Researcher: The target is a phage tail assembly protein from Acinetobacter, possibly just one domain of it.

Target sequence: MTVAELPEYIVECAEGYKISLNKPITIDSASVQVLTMREPTVQDMLVAEMQAKGQSEANQEIAMFANLCSVAPDNIKGATLKDYRRIQEAFKLFTA

Starting antibody Fv, with each chain numbered sequentially: VH: QVQLVQSGAEVKKPGSSVKVSCKASGGSFRRLILSWVRQAPGQGLEWMGSIFPLFKIINYAQKFQGRVTITADESTSTAYMELSSLRSEDTAVYYCARLEISGYRHWGQGTLVTVSS VL: DIQMTQSPSSVSASVGDRVTITCRASQGVSSYLNWYQQKPGKAPKLLIYAASKLQSGVPSRFSGSGSGTDFTLTISSLQPEDFATYYCQQNRYLVTFGQGTKVEIK

This is the structural model for those sequences.
């Protein structure tokens, strides 16, 4: 495995991956530039599906990312589209 | 209300492969978490694996790793389970079922696969 | 993989009897444990989810208890329609079913 497999904004850690955002987001009135995403489980998939019942696929994905990063869905919704794609890229590393 | 309809019964020779389909209707296919569970005659339920199309995640039971392939075709709302290198002990009813936080409430009708010489 | 072991493998009981089936997980599964009833030729039917929550439409004579590694399904007063095989299933670490418990009516 080579270092070149990870984008520069993603760093592996004990919990999973740390994601550096291009623009910080607000969490509980704090400015946050780095999210930590833990490895998803089957239970995480089930919880996200339940939380987004009656909502869009986008909201189900947002609920998943919020749970894995230990933040609220509105915090993820506050990310720029560019930064949302960084979060998606980190998630894909668990599905390779 | 999600409905799961599976392909018909199959008879196969040892060493061959079988591919069973499961068509989902009444919901958003990509949002479903679909599992394959088999049951040999007179035996218990055995989970083979699950597919989560929205997240592009596939999980396999250790016993079937390397022999089972689970896929999905979003354009037809159909999941597939292919089991290779068939043996007589693979004779079973194969179910697809939707996994929810409350467990498996929705099951396909089952597909009998018979492996014989 | 988590092993799920049910006891007993079978039980023969009379209508009105209290029937208790146990399920033991090889690792803690918290409350992520479900119980199913299966009759011959049919797909399993969910009875209990999250260890103790009764599925809609299931008679109140069915109850579930336990957490962690030890779980119990209880039928408080066995009815003729309760002849079936019962399975526990965990979904904390992938998915695993118990081997089943056959309940026969005398």
């Amino acid at each position: 495995m080579t270092v070149a497999e990870l984008p520069e904004y993603i760093v592996e850690c004990a919990e999973g991956y740390k994601i550096s955002l291009n623009k910080p987001i607000t969490i509980d009135s704090a400015s946050v530039q780095v999210l930590t995403m833990r490895e998803p489980t089957v239970q995480d998939m089930l919880v996200a599906e339940m939380q987004a019942k009656g909502q869009s696929e986008a909201n189900q994905e947002i609920a998943m990312f919020a749970n894995l990063c230990s933040v609220a869905p509105d915090n993820i919704k506050g990310a720029t589209l560019k930064d949302y794609r960084r979060i998606q890229e980190a998630f894909k590393l668990f599905t390779a | 209300q999600v409905q799961l309809v599976q392909s018909g019964a199959e008879v196969k020779k040892p060493g061959s492969s079988v591919k069973v389909s499961c068509k989902a209707s009444g919901g958003s296919f990509r949002r479903l978490i679909l599992s394959w569970v088999r049951q040999a005659p007179g035996q218990g339920l055995e989970w083979m694996g699950s597919i989560f199309p929205l997240f592009k995640i596939i999980n396999y039971a250790q016993k079937f790793q390397g022999r089972v392939t689970i896929t999905a075709d979003e354009s037809t709302s159909t999941a597939y389970m292919e089991l290779s290198s068939l043996r007589s002990e693979d004779t079973a009813v194969y179910y697809c079922a939707r996994l929810e936080i409350s467990g498996y409430r929705h099951w396909g009708q089952g597909t009998l696969v018979t492996v014989s010489s | 993989d988590i092993q799920m072991t049910q006891s007993p493998s079978s039980v023969s009981a009379s209508v009105g009897d209290r029937v208790t089936i146990t399920c033991r997980a090889s690792q803690g599964v918290s409350s992520y444990l479900n119980w199913y009833q299966q009759k011959p030729g049919k797909a399993p039917k969910l009875l209990i989810y999250a260890a103790s929550k009764l599925q809609s439409g299931v008679p109140s004579r069915f109850s579930g208890s336990g957490s962690g590694t030890d779980f119990t399904l209880t039928i408080s007063s066995l009815q003729p329609e309760d002849f079936a095989t019962y399975y526990c299933q965990q979904n904390r670490y992938l998915v695993t079913f118990g081997q089943g418990t056959k309940v026969e009516i005398k």

Modeller: All the structures and outcomes here are computed predictions, and none has been confirmed by measurement.

Researcher: What does leucine in place of heavy Arg30, in CDR-H1, do?

Modeller: Predicted affinity stays about level, so the starting design remains the parent sequence. Arginine forms a salt bridge with target Glu57, whereas leucine only rests against it. Heavy Arg31 gains a salt bridge with target Glu49, which may offset the loss.

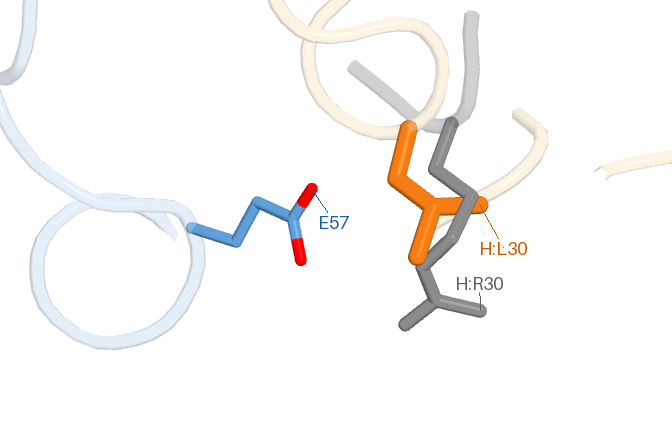
Leucine in place of heavy Arg30 beside target Glu57, with the old side chain gray, the new one orange and target residues blue. Here and below, any dashes link polar atoms that lie close in one sampled model; the text counts only contacts that most of the models share.

Researcher: And glycine in place of light Arg92, in CDR-L3?

Modeller: It is neither a better nor a poorer predicted binder, and is not kept. The arginine has no consistent contact to lose, and glycine only grazes target Thr41 and Gln43.

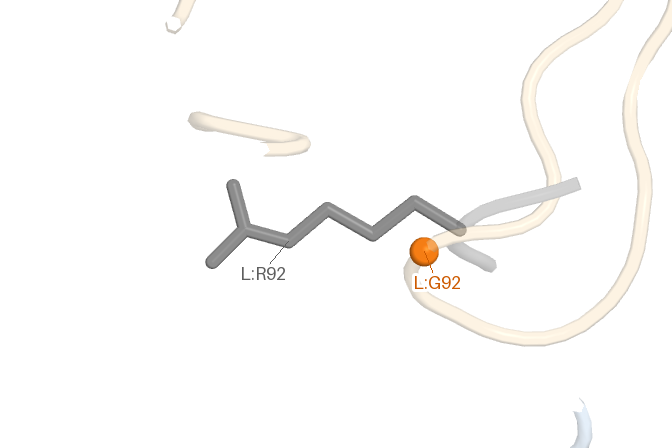
Glycine in place of light Arg92, with no target residue near enough to draw.

Researcher: How about phenylalanine in place of heavy Glu100, in CDR-H3?

Modeller: Predicted affinity falls, so glutamate stays. It brushes target Leu46 and Lys53, while phenylalanine brushes only Leu46. The ring finds no real packing, but such faint contacts do not explain the decline.

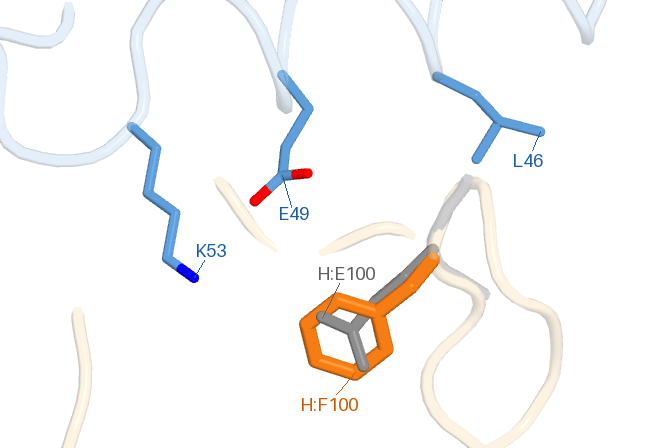
Phenylalanine in place of heavy Glu100, near target Leu46, Glu49 and Lys53.

Researcher: What happens with leucine in place of heavy Phe52, in CDR-H2?

Modeller: The predicted stability of the complex hardly changes, and the parent sequence stands. Both side chains lie against Met45 on a target helix, suggesting that this hydrophobic contact does not require an aromatic ring.

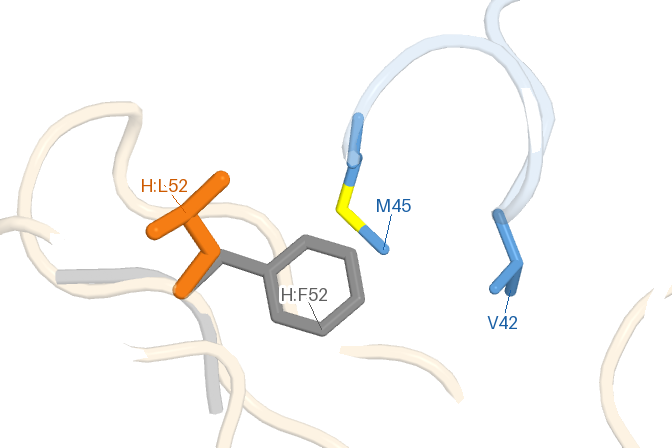
Leucine in place of heavy Phe52, near target Val42 and Met45.

Researcher: And methionine in place of heavy Phe52?

Modeller: Predicted affinity is much the same, so phenylalanine remains. Methionine, also nonpolar, preserves the contact with target Met45. Nearby, heavy Phe55 picks up target Gln60 while heavy Ile57 loses target Thr95.

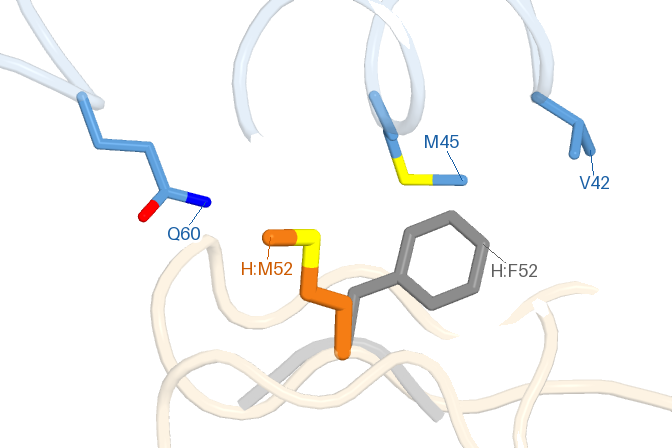
Methionine in place of heavy Phe52, near target Val42, Met45 and Gln60.

Researcher: What about tyrosine in place of heavy Leu54, in the same loop?

Modeller: This is a poorer predicted binder, and it is dropped. Leucine nestles against target Glu57 and Gln60. With tyrosine there is no reliable prediction of how the antibody sits, so a poor fit for the rigid ring is only a guess.

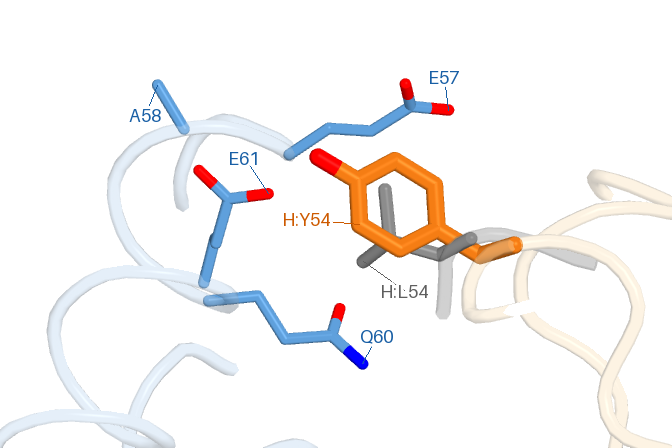
Tyrosine in place of heavy Leu54, near target Glu57, Gln60 and Glu61.

Researcher: The next step puts aspartate in place of heavy Arg31, in CDR-H1.

Modeller: Predicted affinity falls sharply, and arginine is retained. It hydrogen bonds to target Gln60 and the backbone of target Ala52 and Gln55, and leans on target Glu57. The variant's placement is uncertain, but aspartate is too short to copy that reach and would bring negative charge toward an acidic surface.

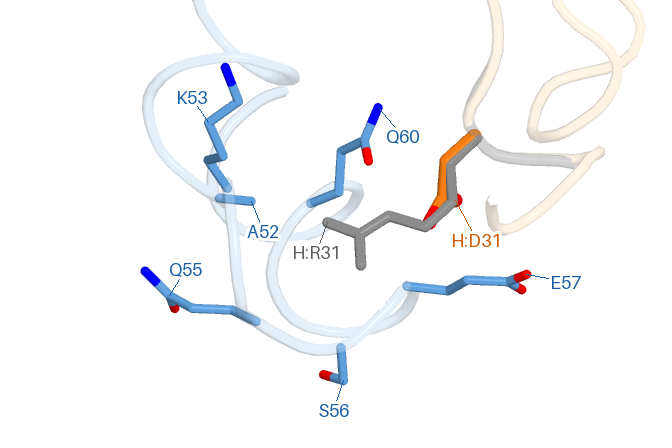
Aspartate in place of heavy Arg31, laid onto the earlier design's pose near target Ala52, Gln55, Glu57 and Gln60.

Researcher: And tryptophan in place of heavy Arg31?

Modeller: That is predicted to destabilize the complex severely, so it is discarded. No trustworthy arrangement emerges here either. Both replacements lack arginine's positive charge and flexible reach to several hydrogen bond acceptors, which is probably what this parent sequence relies on.

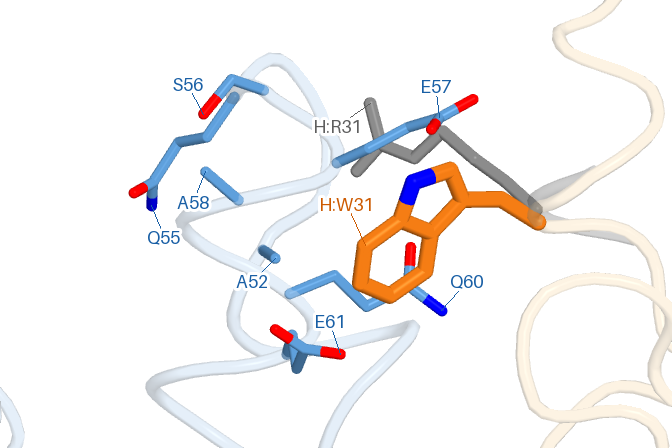
Tryptophan in place of heavy Arg31, laid onto the earlier design's pose near target Ala52, Gln55, Glu57 and Gln60.

Researcher: What does arginine in place of heavy Phe52 do?

Modeller: It makes a far poorer predicted binder and is left behind. Its contacts cannot be assigned with confidence. Since phenylalanine, leucine and methionine all cover target Met45, I infer that a charged group is costly against this nonpolar patch.

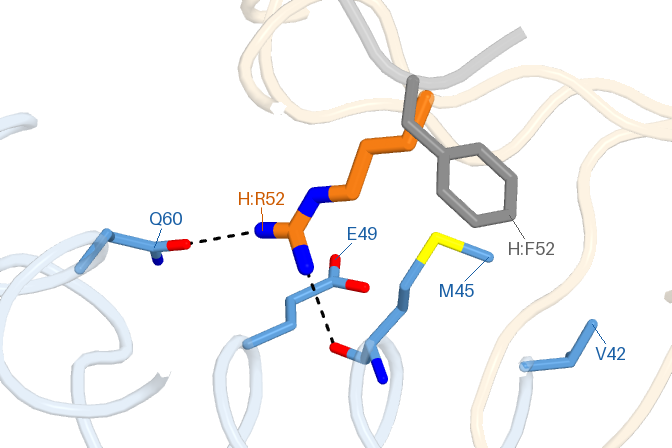
Arginine in place of heavy Phe52, near target Val42, Met45, Glu49 and Gln60.

Researcher: How does tyrosine in place of heavy Leu99, in CDR-H3, fare?

Modeller: Predicted affinity falls steeply, and the parent sequence is unchanged. Leucine meets target Leu46 in a hydrophobic pairing. The tyrosine variant has no dependable docked position, and the site may lack room for a larger ring with a polar tip.

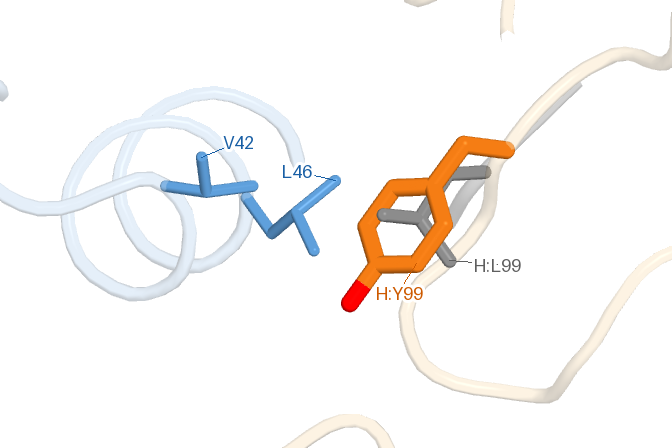
Tyrosine in place of heavy Leu99, near target Val42 and Leu46.

Researcher: What about arginine in place of heavy Leu54?

Modeller: Predicted affinity rises, and this becomes the parent sequence. Where leucine only packed, arginine still lies along target Glu57 but adds a salt bridge to it, plus hydrogen bonds to its backbone and to target Gln60. A flexible, positive side chain seems to suit this acidic helix in a way tyrosine does not. Meanwhile, heavy Arg31 lets go of target Ala52, Gln55 and Glu57.

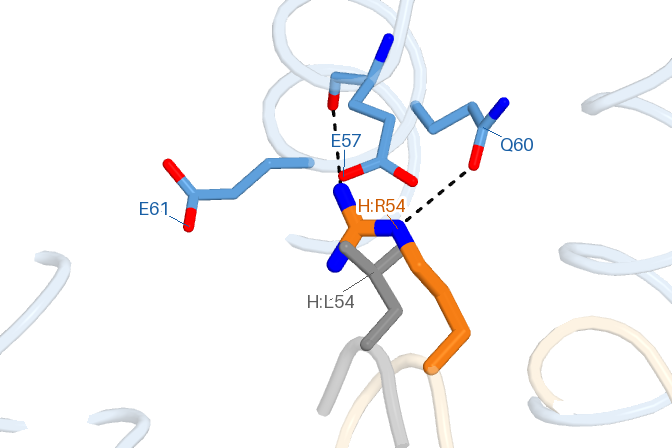
Arginine in place of heavy Leu54, near target Glu57, Gln60 and Glu61.

Researcher: And proline in place of light Tyr93, in CDR-L3?

Modeller: This edit is predicted to stabilize the complex, and it joins heavy Arg54 in the parent sequence. Tyrosine makes no lasting contact. Proline sits against target Thr41, and its backbone hydrogen bonds to the backbone of target Val42 and Gln43, where a helix begins. Light Asn91, Arg92 and Leu94 also gain contacts, although light Tyr32 and Val95 lose theirs. Proline restricts backbone motion, so it may hold the loop in a shape that fits.

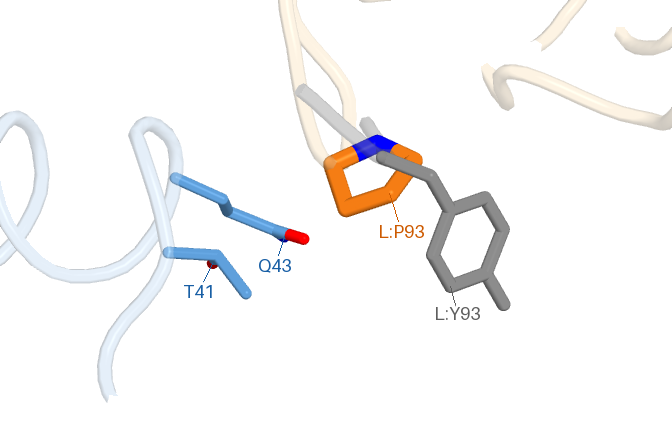
Proline in place of light Tyr93, near target Thr41 and Gln43.

Researcher: What comes of leucine in place of heavy Ile57, in CDR-H2?

Modeller: It is a better predicted binder and is carried forward too. Both residues touch target Pro40, Met45 and Phe91, but leucine exchanges target Met64 for Phe94. The two are equally large and nonpolar, so the gain probably comes from shape, with leucine branching farther from the backbone.

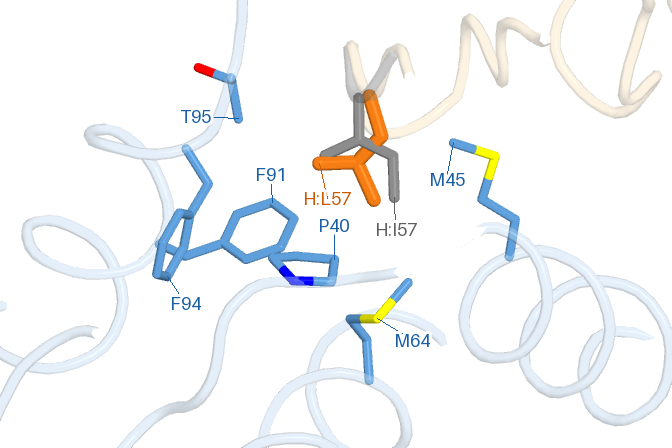
Leucine in place of heavy Ile57, among target Pro40, Met45, Met64, Phe91 and Phe94.

Researcher: This step puts glutamine in place of heavy Arg105, in CDR-H3.

Modeller: Predicted affinity falls, so arginine stays. Neither residue holds a steady contact with the target. Elsewhere, heavy Asn59 slips off target Met45 while other contacts form, which leaves the result without a clear explanation.

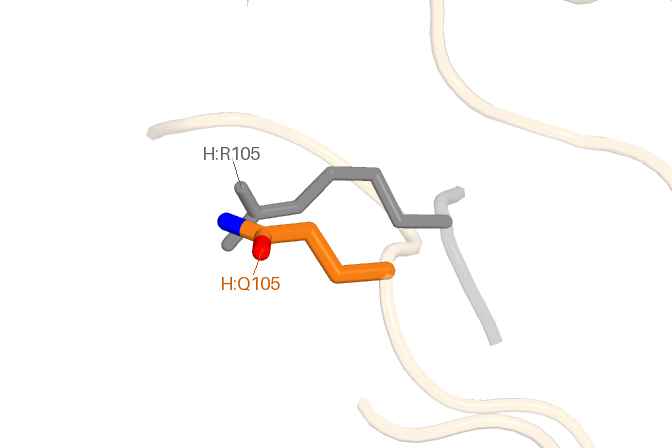
Glutamine in place of heavy Arg105, with no target residue near enough to draw.

Researcher: How about lysine in place of heavy Phe52?

Modeller: It is predicted to destabilize the complex and is not adopted. In this parent sequence, phenylalanine contacts target Met45 and Glu49. Lysine keeps Met45 and forms a salt bridge with Glu49, but heavy Ile33 loses its contact with that glutamate, and heavy Arg54 its hydrogen bond to target Gln60. As with arginine here, charge appears to be a poor trade for nonpolar packing.

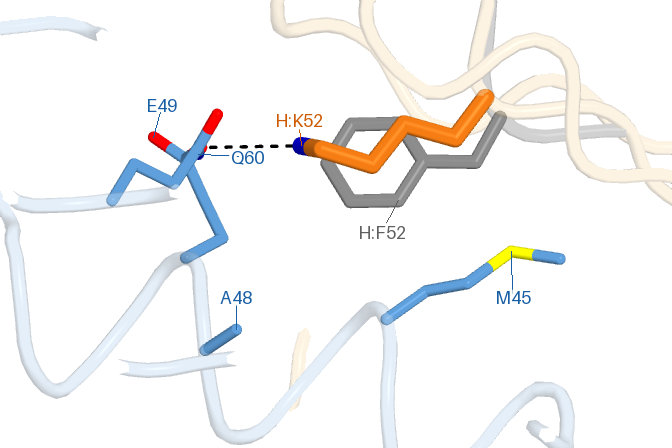
Lysine in place of heavy Phe52, near target Met45, Glu49 and Gln60.

Researcher: And arginine in place of heavy Glu100?

Modeller: Predicted affinity is essentially unchanged, so the edit is set aside. Glutamate only skims target Leu46, whereas arginine forms a salt bridge with target Glu49. Heavy Arg98 already pairs with Glu49, so another partner may add little.

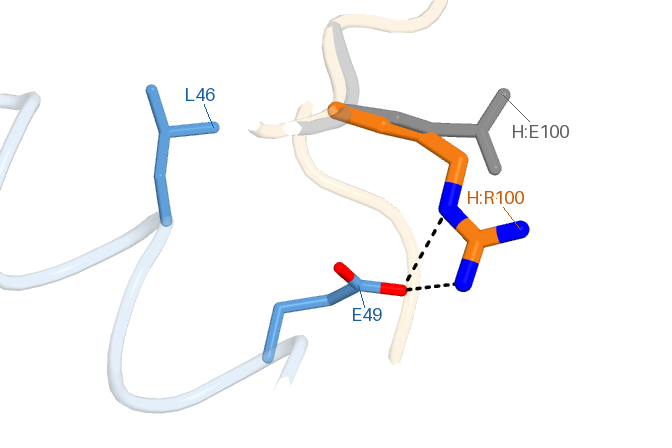
Arginine in place of heavy Glu100, near target Leu46 and Glu49.

Researcher: What does proline in place of heavy Phe55, in CDR-H2, do?

Modeller: The result is a much poorer predicted binder, and phenylalanine stays. Its ring lies against target Gln60, Glu61, Met64 and Phe91. Proline reaches all but Gln60, yet is much smaller, and neighboring heavy Arg54 loses its packing and backbone hydrogen bond with target Glu57. Proline probably fills the site less well and distorts the loop.

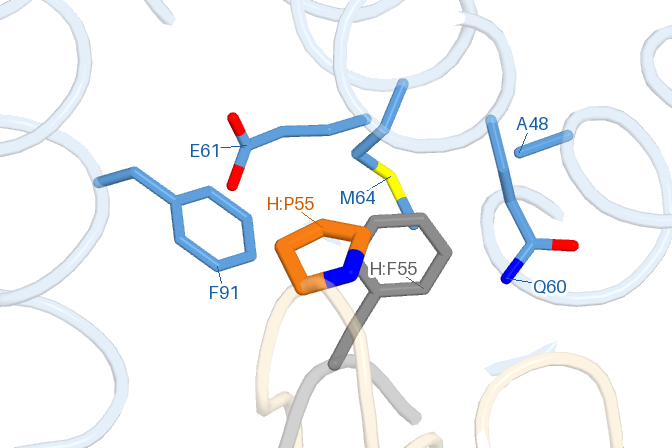
Proline in place of heavy Phe55, near target Gln60, Glu61, Met64 and Phe91.

Researcher: Which design is best overall?

Modeller: The one with heavy Arg54, light Pro93 and heavy Leu57. It is a far better predicted binder than the start, and its interface is modelled with confidence.

Final sequence: VH: QVQLVQSGAEVKKPGSSVKVSCKASGGSFRRLILSWVRQAPGQGLEWMGSIFPRFKLINYAQKFQGRVTITADESTSTAYMELSSLRSEDTAVYYCARLEISGYRHWGQGTLVTVSS VL: DIQMTQSPSSVSASVGDRVTITCRASQGVSSYLNWYQQKPGKAPKLLIYAASKLQSGVPSRFSGSGSGTDFTLTISSLQPEDFATYYCQQNRPLVTFGQGTKVEIK

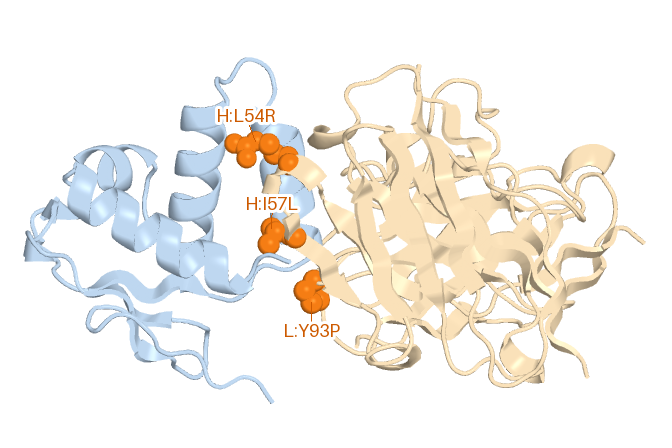
The whole final complex, with the target pale blue, the binder pale orange and side chains that differ from the start as orange spheres.

Researcher: So what does this target want from a binder?

Modeller: The predictions favor nonpolar side chains over target Met45, Leu46, Met64, Phe91 and Phe94. That means phenylalanine at heavy 55, leucine at heavy 57 and 99, and phenylalanine, leucine or methionine at heavy 52. They favor arginine at heavy 54, facing target Glu57 and Gln60, and proline at light 93, pairing backbone to backbone with target Val42 and Gln43. Heavy Arg31 matters in the starting design, though it has no steady contact in the final one.

They disfavor aspartate or tryptophan at heavy 31, positive charge at heavy 52, tyrosine at heavy 54 or 99, proline at heavy 55, phenylalanine at heavy 100 and glutamine at heavy 105. A new salt bridge alone does not ensure higher predicted affinity, and it seems most useful where the existing packing survives.